The target is 2-amino-4-hydroxy-6-hydroxymethyldihydropteridine diphosphokinase from Halanaerobium.

Target sequence: MKSVYLGLGSNIEPKVEYLKKAVEKLAAEPEIILEKTSSLYLTKAYGYQDQADFINAVVYLKTSLTPEKLLKTVLKIESDLGRVRNQKWGPRTIDIDILFYNKLEYQSQDLIIPHPEIKKRAFVLIPLIEVAADKLFIEDVSIKKWLQKLDYDQDEIKFYDEFPNINSNKK

Starting minibinder sequence: SEQEALLAEARRILGAGIREIKDGKFTDEDMDEIEAEMDAIFDRATGDHQDEADDLFHNLRKQFR

Predicted starting complex, target first:
């Protein structure tokens, strides 16, 4: 079984319900064992945006899926939960990113592991540290040190709530 | 088919984008250029091929956000 960290985000109401449903679908997969969820974090949309704020979280799970099969699984879950179709390139109701897959460094034509943007994003690092502490490294620098180095506005991301209880049908 | 050729073109464009992201060479301007190319593909695609083009471009955007 491989240790996997996924980033989750939604800015389309009902945000928390979409996050909950995404984790329920992940946990229902026969080759996935859900281990831990982070708290929910509110990430403000700053600047020139008409966008709603995000609710973000990180999930820790174990899987026997290969990186490419895991990508297909998460893309299917995003598609099943729907997307906004009133705009070309409209957002999904839920975004699921593969952050880490064991300590693998991996590249294919459709996937990069570790996710290339982790070290630049407080809304990833903060919930990721909650579930992984300082066990994870990017370029030999711990994720805690990446967060310490990151120049971000601490009002930009705040604790929102505990992750809701998950209804899982493993059988 | 004409529709499968559109998707093959999309995959070539987006695969090149993934390589540039990995190499640390990818910029917001590169994303704007790819979006313009994908706009043209999307407008010529129909039905399920439009949905697939949207999924392909979404996957690139996931790697650069």
């Amino acid at each position: 079984m491989k240790s996997v960290y996924l980033g989750l985000g939604s800015n389309i109401e009902p945000k928390v319900e979409y996050l909950k449903k995404a984790v329920e679908k992940l946990a229902a997969e026969p080759e996935i064992i859900l281990e831990k969820t982070s708290s929910l974090y509110l990430t403000k949309a700053y600047g020139y945006q008409d966008q709603a704020d995000f609710i973000n979280a990180v999930v820790y799970l174990k899987t026997s899926l290969t990186p490419e099969k895991l990508l297909k699984t998460v893309l299917k879950i995003e598609s099943d939960l729907g997307r906004v179709r009133n705009q070309k390139w409209g957002p999904r109701t839920i975004d699921i990113d593969i952050l880490f897959y064991n300590k693998l460094e991996y590249q294919s034509q459709d996937l990069i592991i570790p996710h290339p943007e982790i070290k630049k994003r407080a809304f990833v690092l903060i919930p990721l540290i909650e579930v992984a502490a300082d066990k994870l490294f990017i370029e030999d620098v711990s994720i805690k040190k990446w967060l310490q180095k990151l120049d971000y506005d601490q009002d930009e991301i705040k604790f929102y709530d505990e992750f809701p209880n998950i209804n899982s049908n493993k059988k | 088919s004409e529709q499968e050729a559109l998707l093959a073109e999309a995959r070539r464009i987006l695969g090149a984008g993934i390589r540039e992201i990995k190499d640390g060479k990818f910029t917001d301007e590169d994303m704007d250029e790819i979006e313009a190319e994908m706009d043209a593909i999307f407008d010529r695609a129909t039905g399920d091929h439009q949905d697939e083009a949207d999924d392909l471009f979404h996957n690139l955007r996931k790697q650069f956000r």

All structures and binding outcomes here are predicted by computation, and none has been measured.

## Trial 1: D55E, H58G

On binder helix 3, D55 forms salt bridges with target R83 and R92, while H58 hydrogen-bonds to target E78 and rests against R92.

The pair is predicted to diminish binding sharply, and the starting design remains the running best. The variant cannot be placed reliably on the target. Glycine removes the histidine side chain and may loosen the helix, and the longer glutamate may fit the arginines poorly, but these effects cannot be separated.

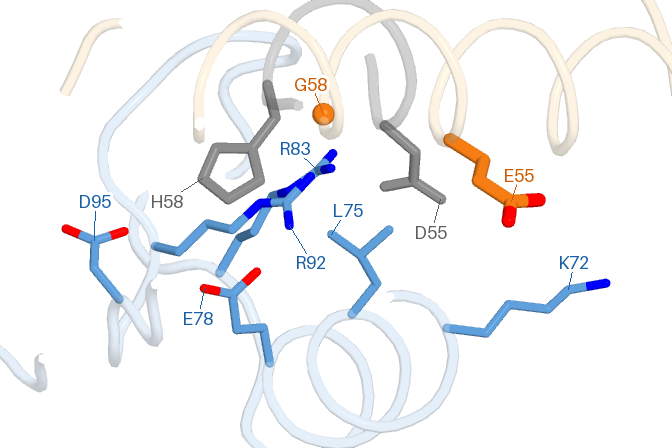
H58G and D55E, with old side chains in gray, new ones in orange, and target residues including E78, R83 and R92 in blue. The close-ups each come from a single predicted structure, whose polar contacts are dashed; the text follows the consensus of the predictions, so the two can differ.

## Trial 2: A53L

Binder A53, on helix 3, only grazes target W89.

The calculation favors leucine, and A53L enters the running best. L53 is still marginal to W89, and binder D51 stops packing against target R83 while keeping its salt bridge. The contacts do not explain the gain; better packing within the binder is one possibility.

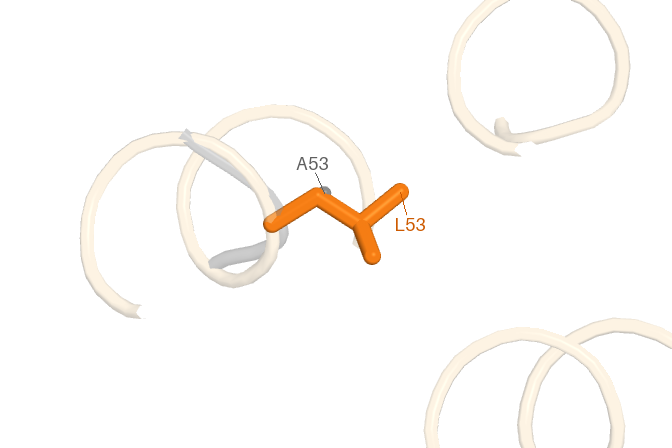
A53L, with no target residue near enough to be drawn.

## Trial 3: D43Y, N59E, Q63L

D43, on binder helix 2, pairs with target K88. On helix 3, N59 and Q63 hydrogen-bond to the target backbone at D110 and I112, respectively.

The predicted effect is strongly negative, and none of the substitutions is kept. With no dependable model of the complex, the cause is uncertain. Tyrosine gives up the charge facing K88, and glutamate may be repelled by the acidic D110.

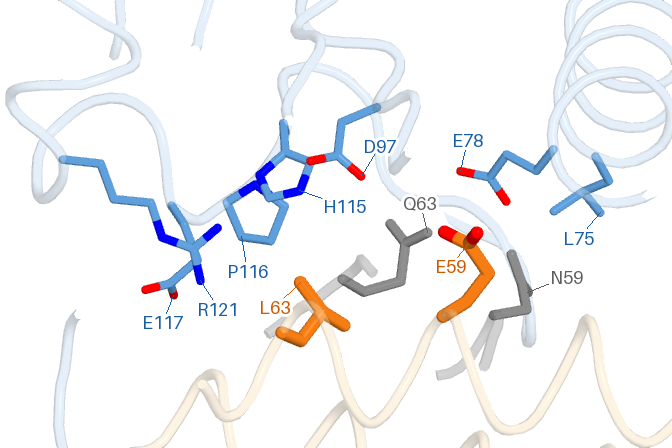
Q63L and N59E, with target residues including L75, E78, H115 and P116.

## Trial 4: F42Y, F57H

Binder F42 (helix 2) and F57 (helix 3) both lie against target W89, and F42 also touches target K88.

This pair is disfavored by the calculation and dropped. The new rings keep the same partners, but binder E35 slips off target W89, binder D55 loses its salt bridge to target R83, and binder K62 leaves target L75. The smaller, more polar histidine may cover the tryptophan less well, though it is not tested alone.

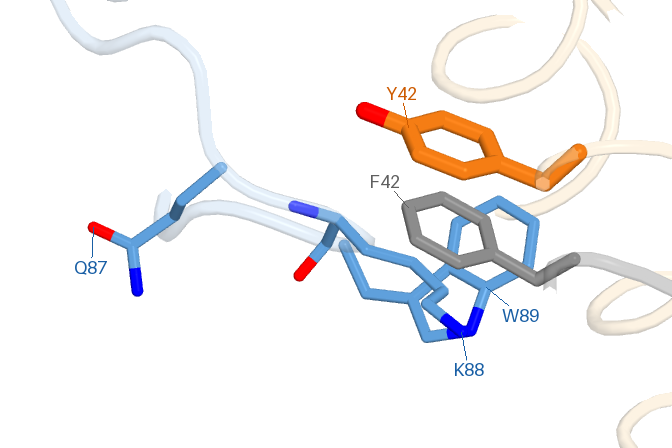
F42Y beside target Q87, K88 and W89.

## Trial 5: M38W, K62N, R65H

Binder M38, on helix 2, touches target W89. K62, on helix 3, bridges target E78 and D97, lies against L75, and has backbone-mediated hydrogen bonds with I96 and H115. The binder's terminal R65 packs against target D95 and pairs with both D95 and D97.

Binding is predicted to diminish greatly, so the running best stands. No trustworthy pose emerges. Withdrawing two positive charges from an acidic patch is a plausible cause, as is crowding from the new tryptophan.

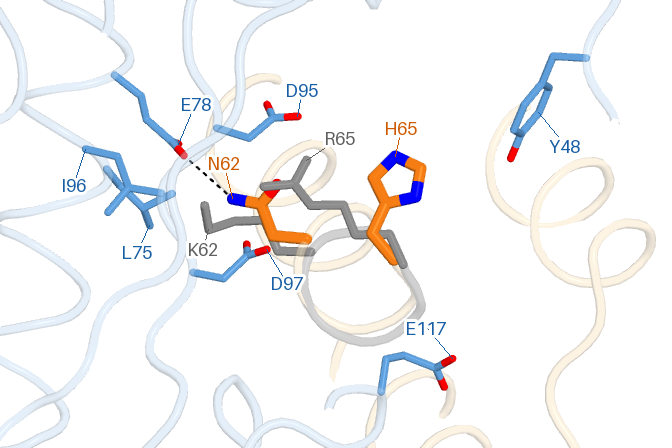
K62N and R65H, with target residues including E78, D95, I96 and D97.

## Trial 6: I21F, D51Q, N59V

I21, on binder helix 1, sits against target I112 and P116. On helix 3, D51 pairs with target R83 and R85, and N59 bonds to the backbone of target D110.

The predicted effect is negative, and the set is discarded. V59 packs against target L75, but F21 only brushes target G47, and Q51 hardly reaches target S79 and R92. Binder I18 leaves target Q109 and binder K22 leaves target Q107 and I112, while new contacts include binder R11 with target D110. Such scattered changes suggest that the whole binder shifts into a less suitable position.

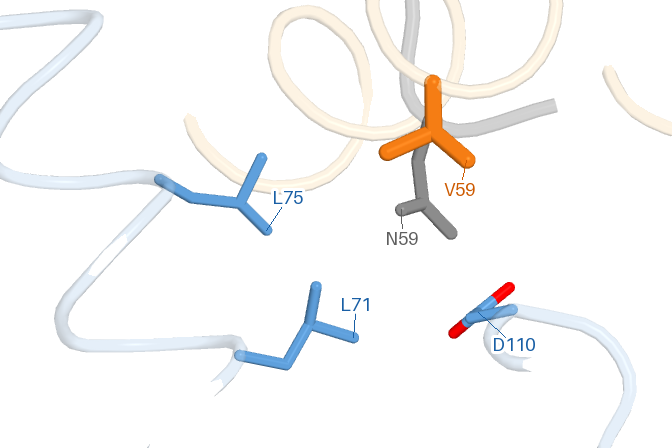
N59V with target L71, L75 and D110.

## Trial 7: R65D

At the binder's C-terminus, R65 lies against target D95 and forms salt bridges with D95 and D97.

The calculation disfavors the charge reversal, and arginine stays. D65 makes a backbone hydrogen bond to target R121 but sits near the like-charged E117. Binder K62 loses target L75, although H58, N59 and Q63 each find a new contact. Trading salt bridges for repulsion probably outweighs those gains in this design.

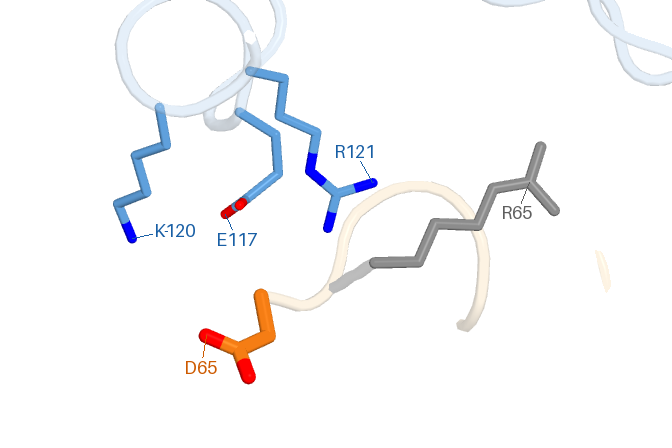
R65D, with the old binder laid onto the new pose, near target E117, K120 and R121.

## Trial 8: I21L

Binder I21 contacts the nonpolar side chains of target I112 and P116.

Leucine is predicted to diminish binding and is not kept. L21 holds P116 but loses I112. Binder K22 gains a hydrogen bond to target Q107, yet binder D55 loses its bridge to target R83, and binder K62 loses target L75 and D97. Isoleucine branches closer to the backbone, a shape that may help seat the binder as a whole.

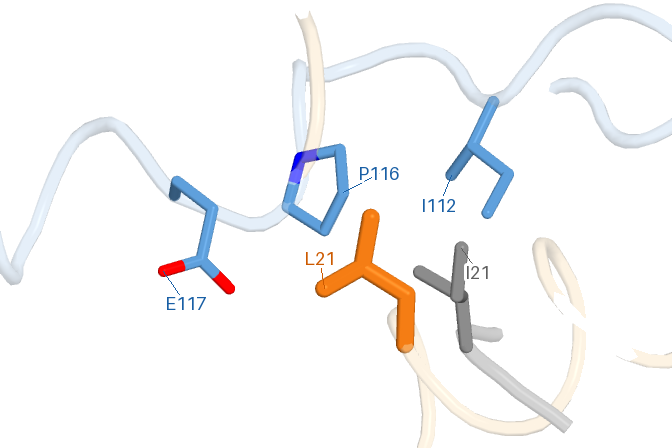
I21L with target I112, P116 and E117.

## Trial 9: G15A, E35Q, L60F

Binder G15 (helix 1) just reaches target Q109, E35 (helix 2) rests on target W89, and L60 (helix 3) has no consistent target partner.

The predicted effect is positive, and all three join the running best. A15 now packs against Q109, Q35 only skims W89, and F60 still lacks a regular partner. Binder D54 gains a hydrogen bond to the W89 backbone, and binder N59 settles against target L71 and L75. Alanine may steady helix 1 and phenylalanine may adjust the binder's core, but the credit cannot be assigned.

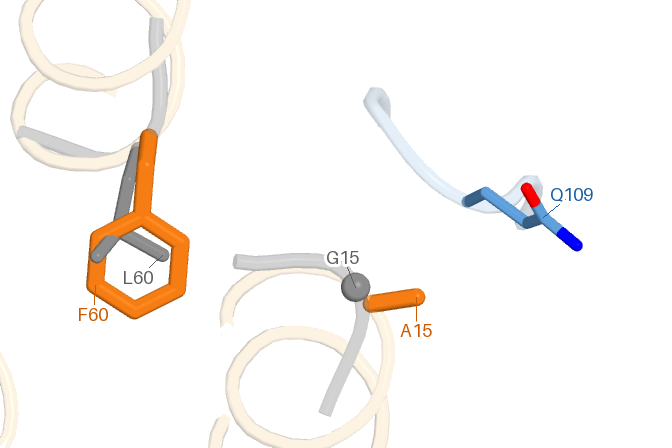
G15A and L60F, with target Q109.

## Trial 10: F42Y, F57Y

Both binder phenylalanines cover target W89, with F42 also against target K88.

Predicted binding is essentially unchanged, and the phenylalanines stay. The tyrosines keep the same contacts, so the added hydroxyls seem tolerated. This points toward F57H as the liability in trial 4, although the surrounding design has changed since then.

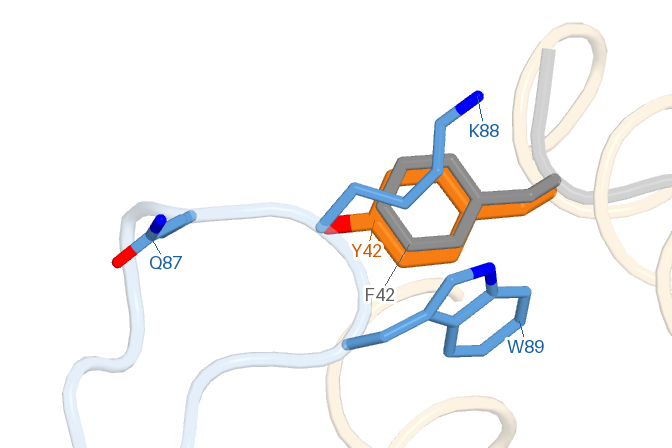
F42Y with target Q87, K88 and W89.

## Trial 11: Q3E, Q63M

Binder Q3, early in helix 1, makes no lasting target contact. Q63 hydrogen-bonds to the backbone of target I112.

The calculation is about neutral on this pair, and neither substitution is carried forward. E3 stays out of the interface, while M63 lies against target I112 and P116. Nonpolar packing may roughly repay the lost hydrogen bond.

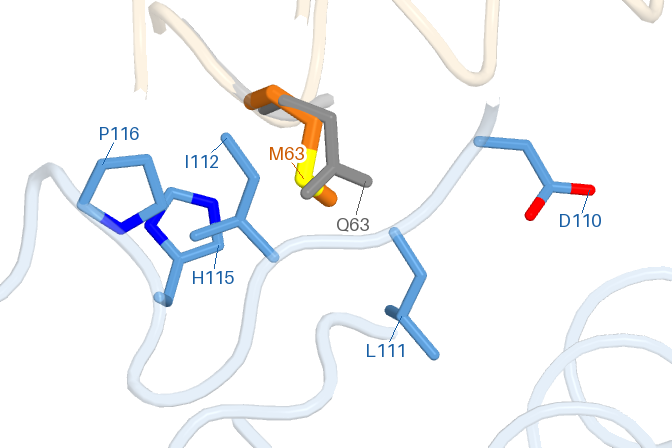
Q63M among target D110, L111, I112, H115 and P116.

## Trial 12: I18M, Q63F

I18, on binder helix 1, lies along target Q109, D110 and I112. From helix 3, Q63 bonds to the backbone of the same segment at I112.

Together the substitutions are predicted to boost binding, and both enter the running best. M18 keeps the old partners and adds target L111, while F63 spreads over target L111, I112, H115 and P116. Binder R65 gains a backbone hydrogen bond to target R121, and binder R61 is no longer close to the like-charged target R92, though binder N59 loses target L71. Fuller coverage of a largely nonpolar patch is the likely benefit, with neither substitution isolated.

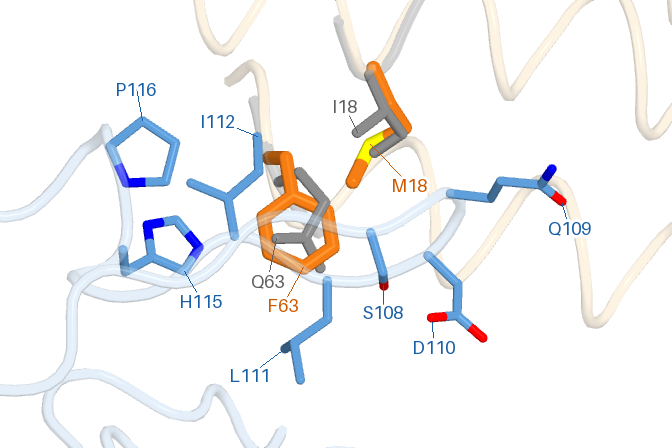
I18M and Q63F, with target residues including Q109, L111, I112, H115 and P116.

## Trial 13: F42Q, D54W

Binder F42 touches target K88 and W89. D54, on helix 3, also touches W89 and forms a salt bridge with target R92.

The combination is disfavored by the calculation and set aside. Q42 keeps both partners, and W54 reaches target E78, S79, R83 and W89 and bonds to the W89 backbone. However, the R92 bridge is gone, as is the one from binder D39 to target K88. Binder M18 and I21 also lose target Q109 and I112, respectively. The extra bulk apparently fails to make up for lost charge pairing and a disturbed helix 1.

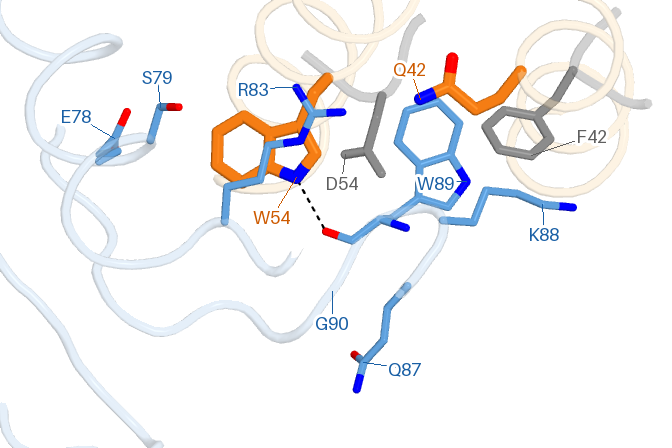
D54W and F42Q, with target residues including E78, S79, R83, K88 and W89.

## Trial 14: M18T, D54V

Binder M18 spans target Q109 through I112, and binder D54 engages target W89 and R92.

A large negative effect is predicted, leaving the running best in place. T18 reaches only Q109, and V54 touches target R83 and W89 but cannot form a salt bridge. Binder I21, N59 and F63 lose target I112, L75 and H115, respectively, although binder R65 regains target D95. Two parts of the interface probably weaken at once, and both new residues are beta-branched, which tends to suit helices poorly.

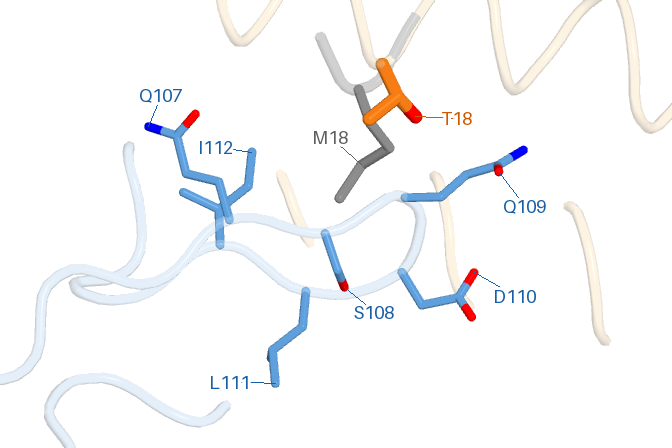
M18T beside the target segment from Q107 to I112.

## Trial 15: R65D

In the present running best, binder R65 pairs with target D97 and makes a backbone hydrogen bond to target R121.

Predicted binding hardly moves, and R65 is retained. D65 again lies near the negative charge of target E117. Unlike in trial 7, the arginine has no D95 contact to give up, and the improved packing elsewhere may make the terminus matter less.

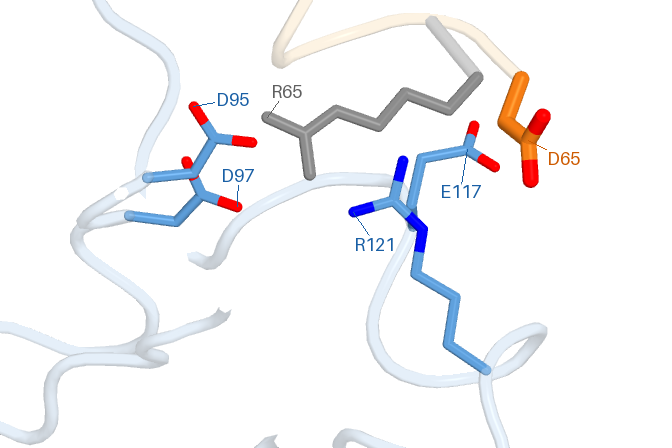
R65D with target D95, D97, E117 and R121.

## Trial 16: D51E

Binder D51 forms salt bridges with R83 and R85 in a target loop.

The predicted effect is negligible, so aspartate stays. E51 keeps both bridges, suggesting that the flexible arginines accommodate either side-chain length when the negative charge remains.

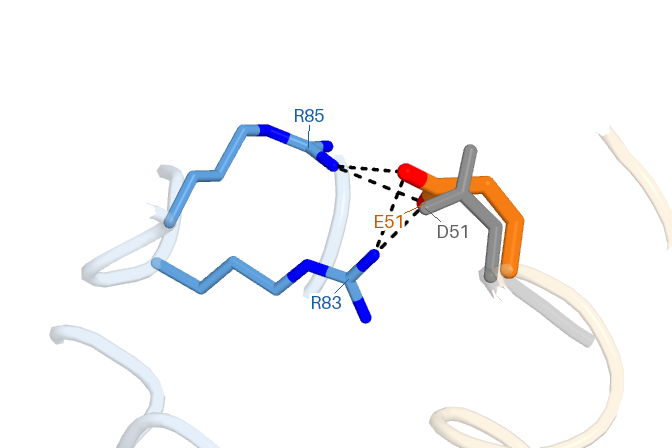
D51E facing target R83 and R85.

## Trial 17: Q35M

Q35, on binder helix 2, makes only glancing contact with target W89.

The calculation has no clear preference, and the running best is unchanged. M35 packs against W89. Binder R65 gains a salt bridge to target D95, but exchanges its hydrogen bond to target R121 for packing that brings the two positive charges close. These changes may cancel, or W89 may already be adequately covered.

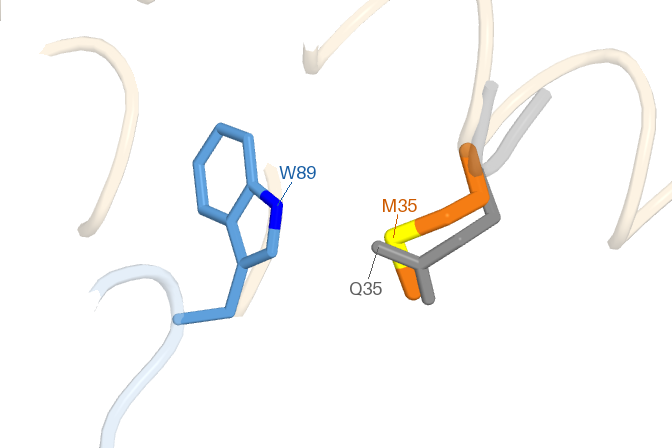
Q35M next to target W89.

## Trial 18: F64I

Binder F64, in the tail after helix 3, scarcely contacts target E117.

Isoleucine leaves predicted binding about level and is not adopted. I64 only brushes target E117 and R121, while binder R65 picks up packing and a salt bridge with target D95. Position 64 seems too peripheral for this exchange to matter.

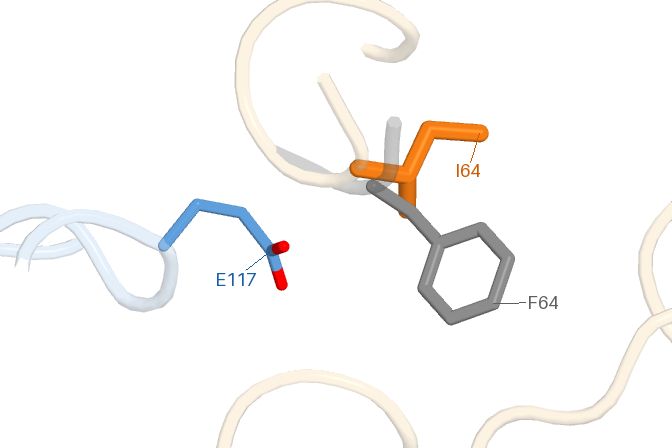
F64I near target E117.

## Trial 19: I21M, D51Y, F57M

Binder I21 rests on target I112 and P116, D51 pairs with target R83 and R85, and F57 lies against target W89.

The three substitutions are predicted to diminish binding and are dropped. M57 still packs against W89, but M21 merely grazes I112, Y51 makes only faint contact with the arginines, and binder K22 loses I112. As in trial 6, losing both the isoleucine's fit and the acid's charge is a likely cause, though their shares are unknown.

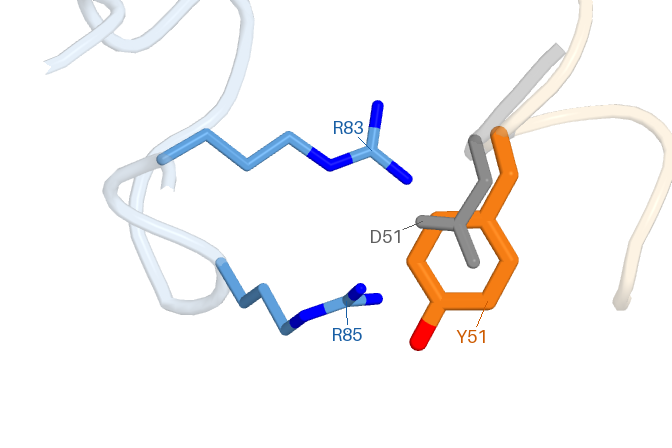
D51Y with target R83 and R85.

## The final design

The overall best is the design from trial 12, carrying G15A, I18M, E35Q, A53L, L60F and Q63F. The calculation strongly favors it over the start and models its interface with confidence.

Final sequence: SEQEALLAEARRILAAGMREIKDGKFTDEDMDEIQAEMDAIFDRATGDHQDELDDLFHNFRKFFR

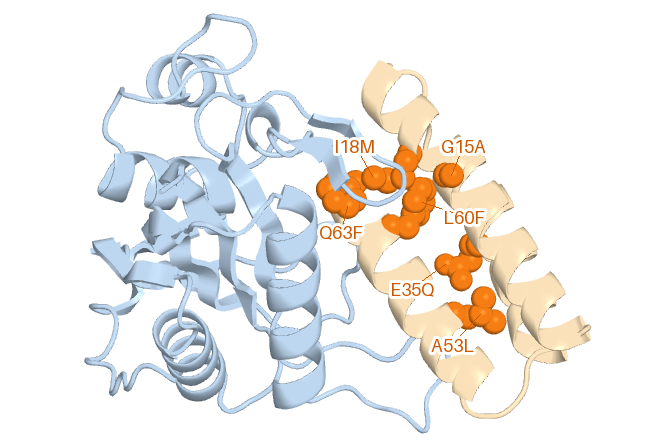
The whole final complex, with the target in pale blue, the binder in pale orange, and side chains that differ from the start as orange spheres.

## What the target wants from a binder

Along target Q109 to P116, the predictions favor well-fitted nonpolar side chains: binder M18 and F63, which were gained together, and I21, where even leucine is disfavored. Binder A15 and K22 pack alongside them.

Around target W89, the favored design presents M38, F42 and F57. Tyrosines are tolerated at binder positions 42 and 57, whereas sets with glutamine at 42, or histidine or methionine at 57, are disfavored. Extra packing from position 35 brings no predicted gain.

Elsewhere the predictions favor complementary charge. Binder D39 and D43 face target K88, and binder D51, D54 and D55 face the cluster of target R83, R85 and R92, with glutamate serving equally at 51. Opposite target E78 and D97, binder K62 supplies positive charge, flanked by hydrogen bonds from binder H58 and N59. The value of binder R65 depends on the surrounding design.

The predictions argue against removing the acids at binder positions 43, 51 and 54, shortening residue 18, or giving up H58 or K62, although each of these was tested only alongside other substitutions.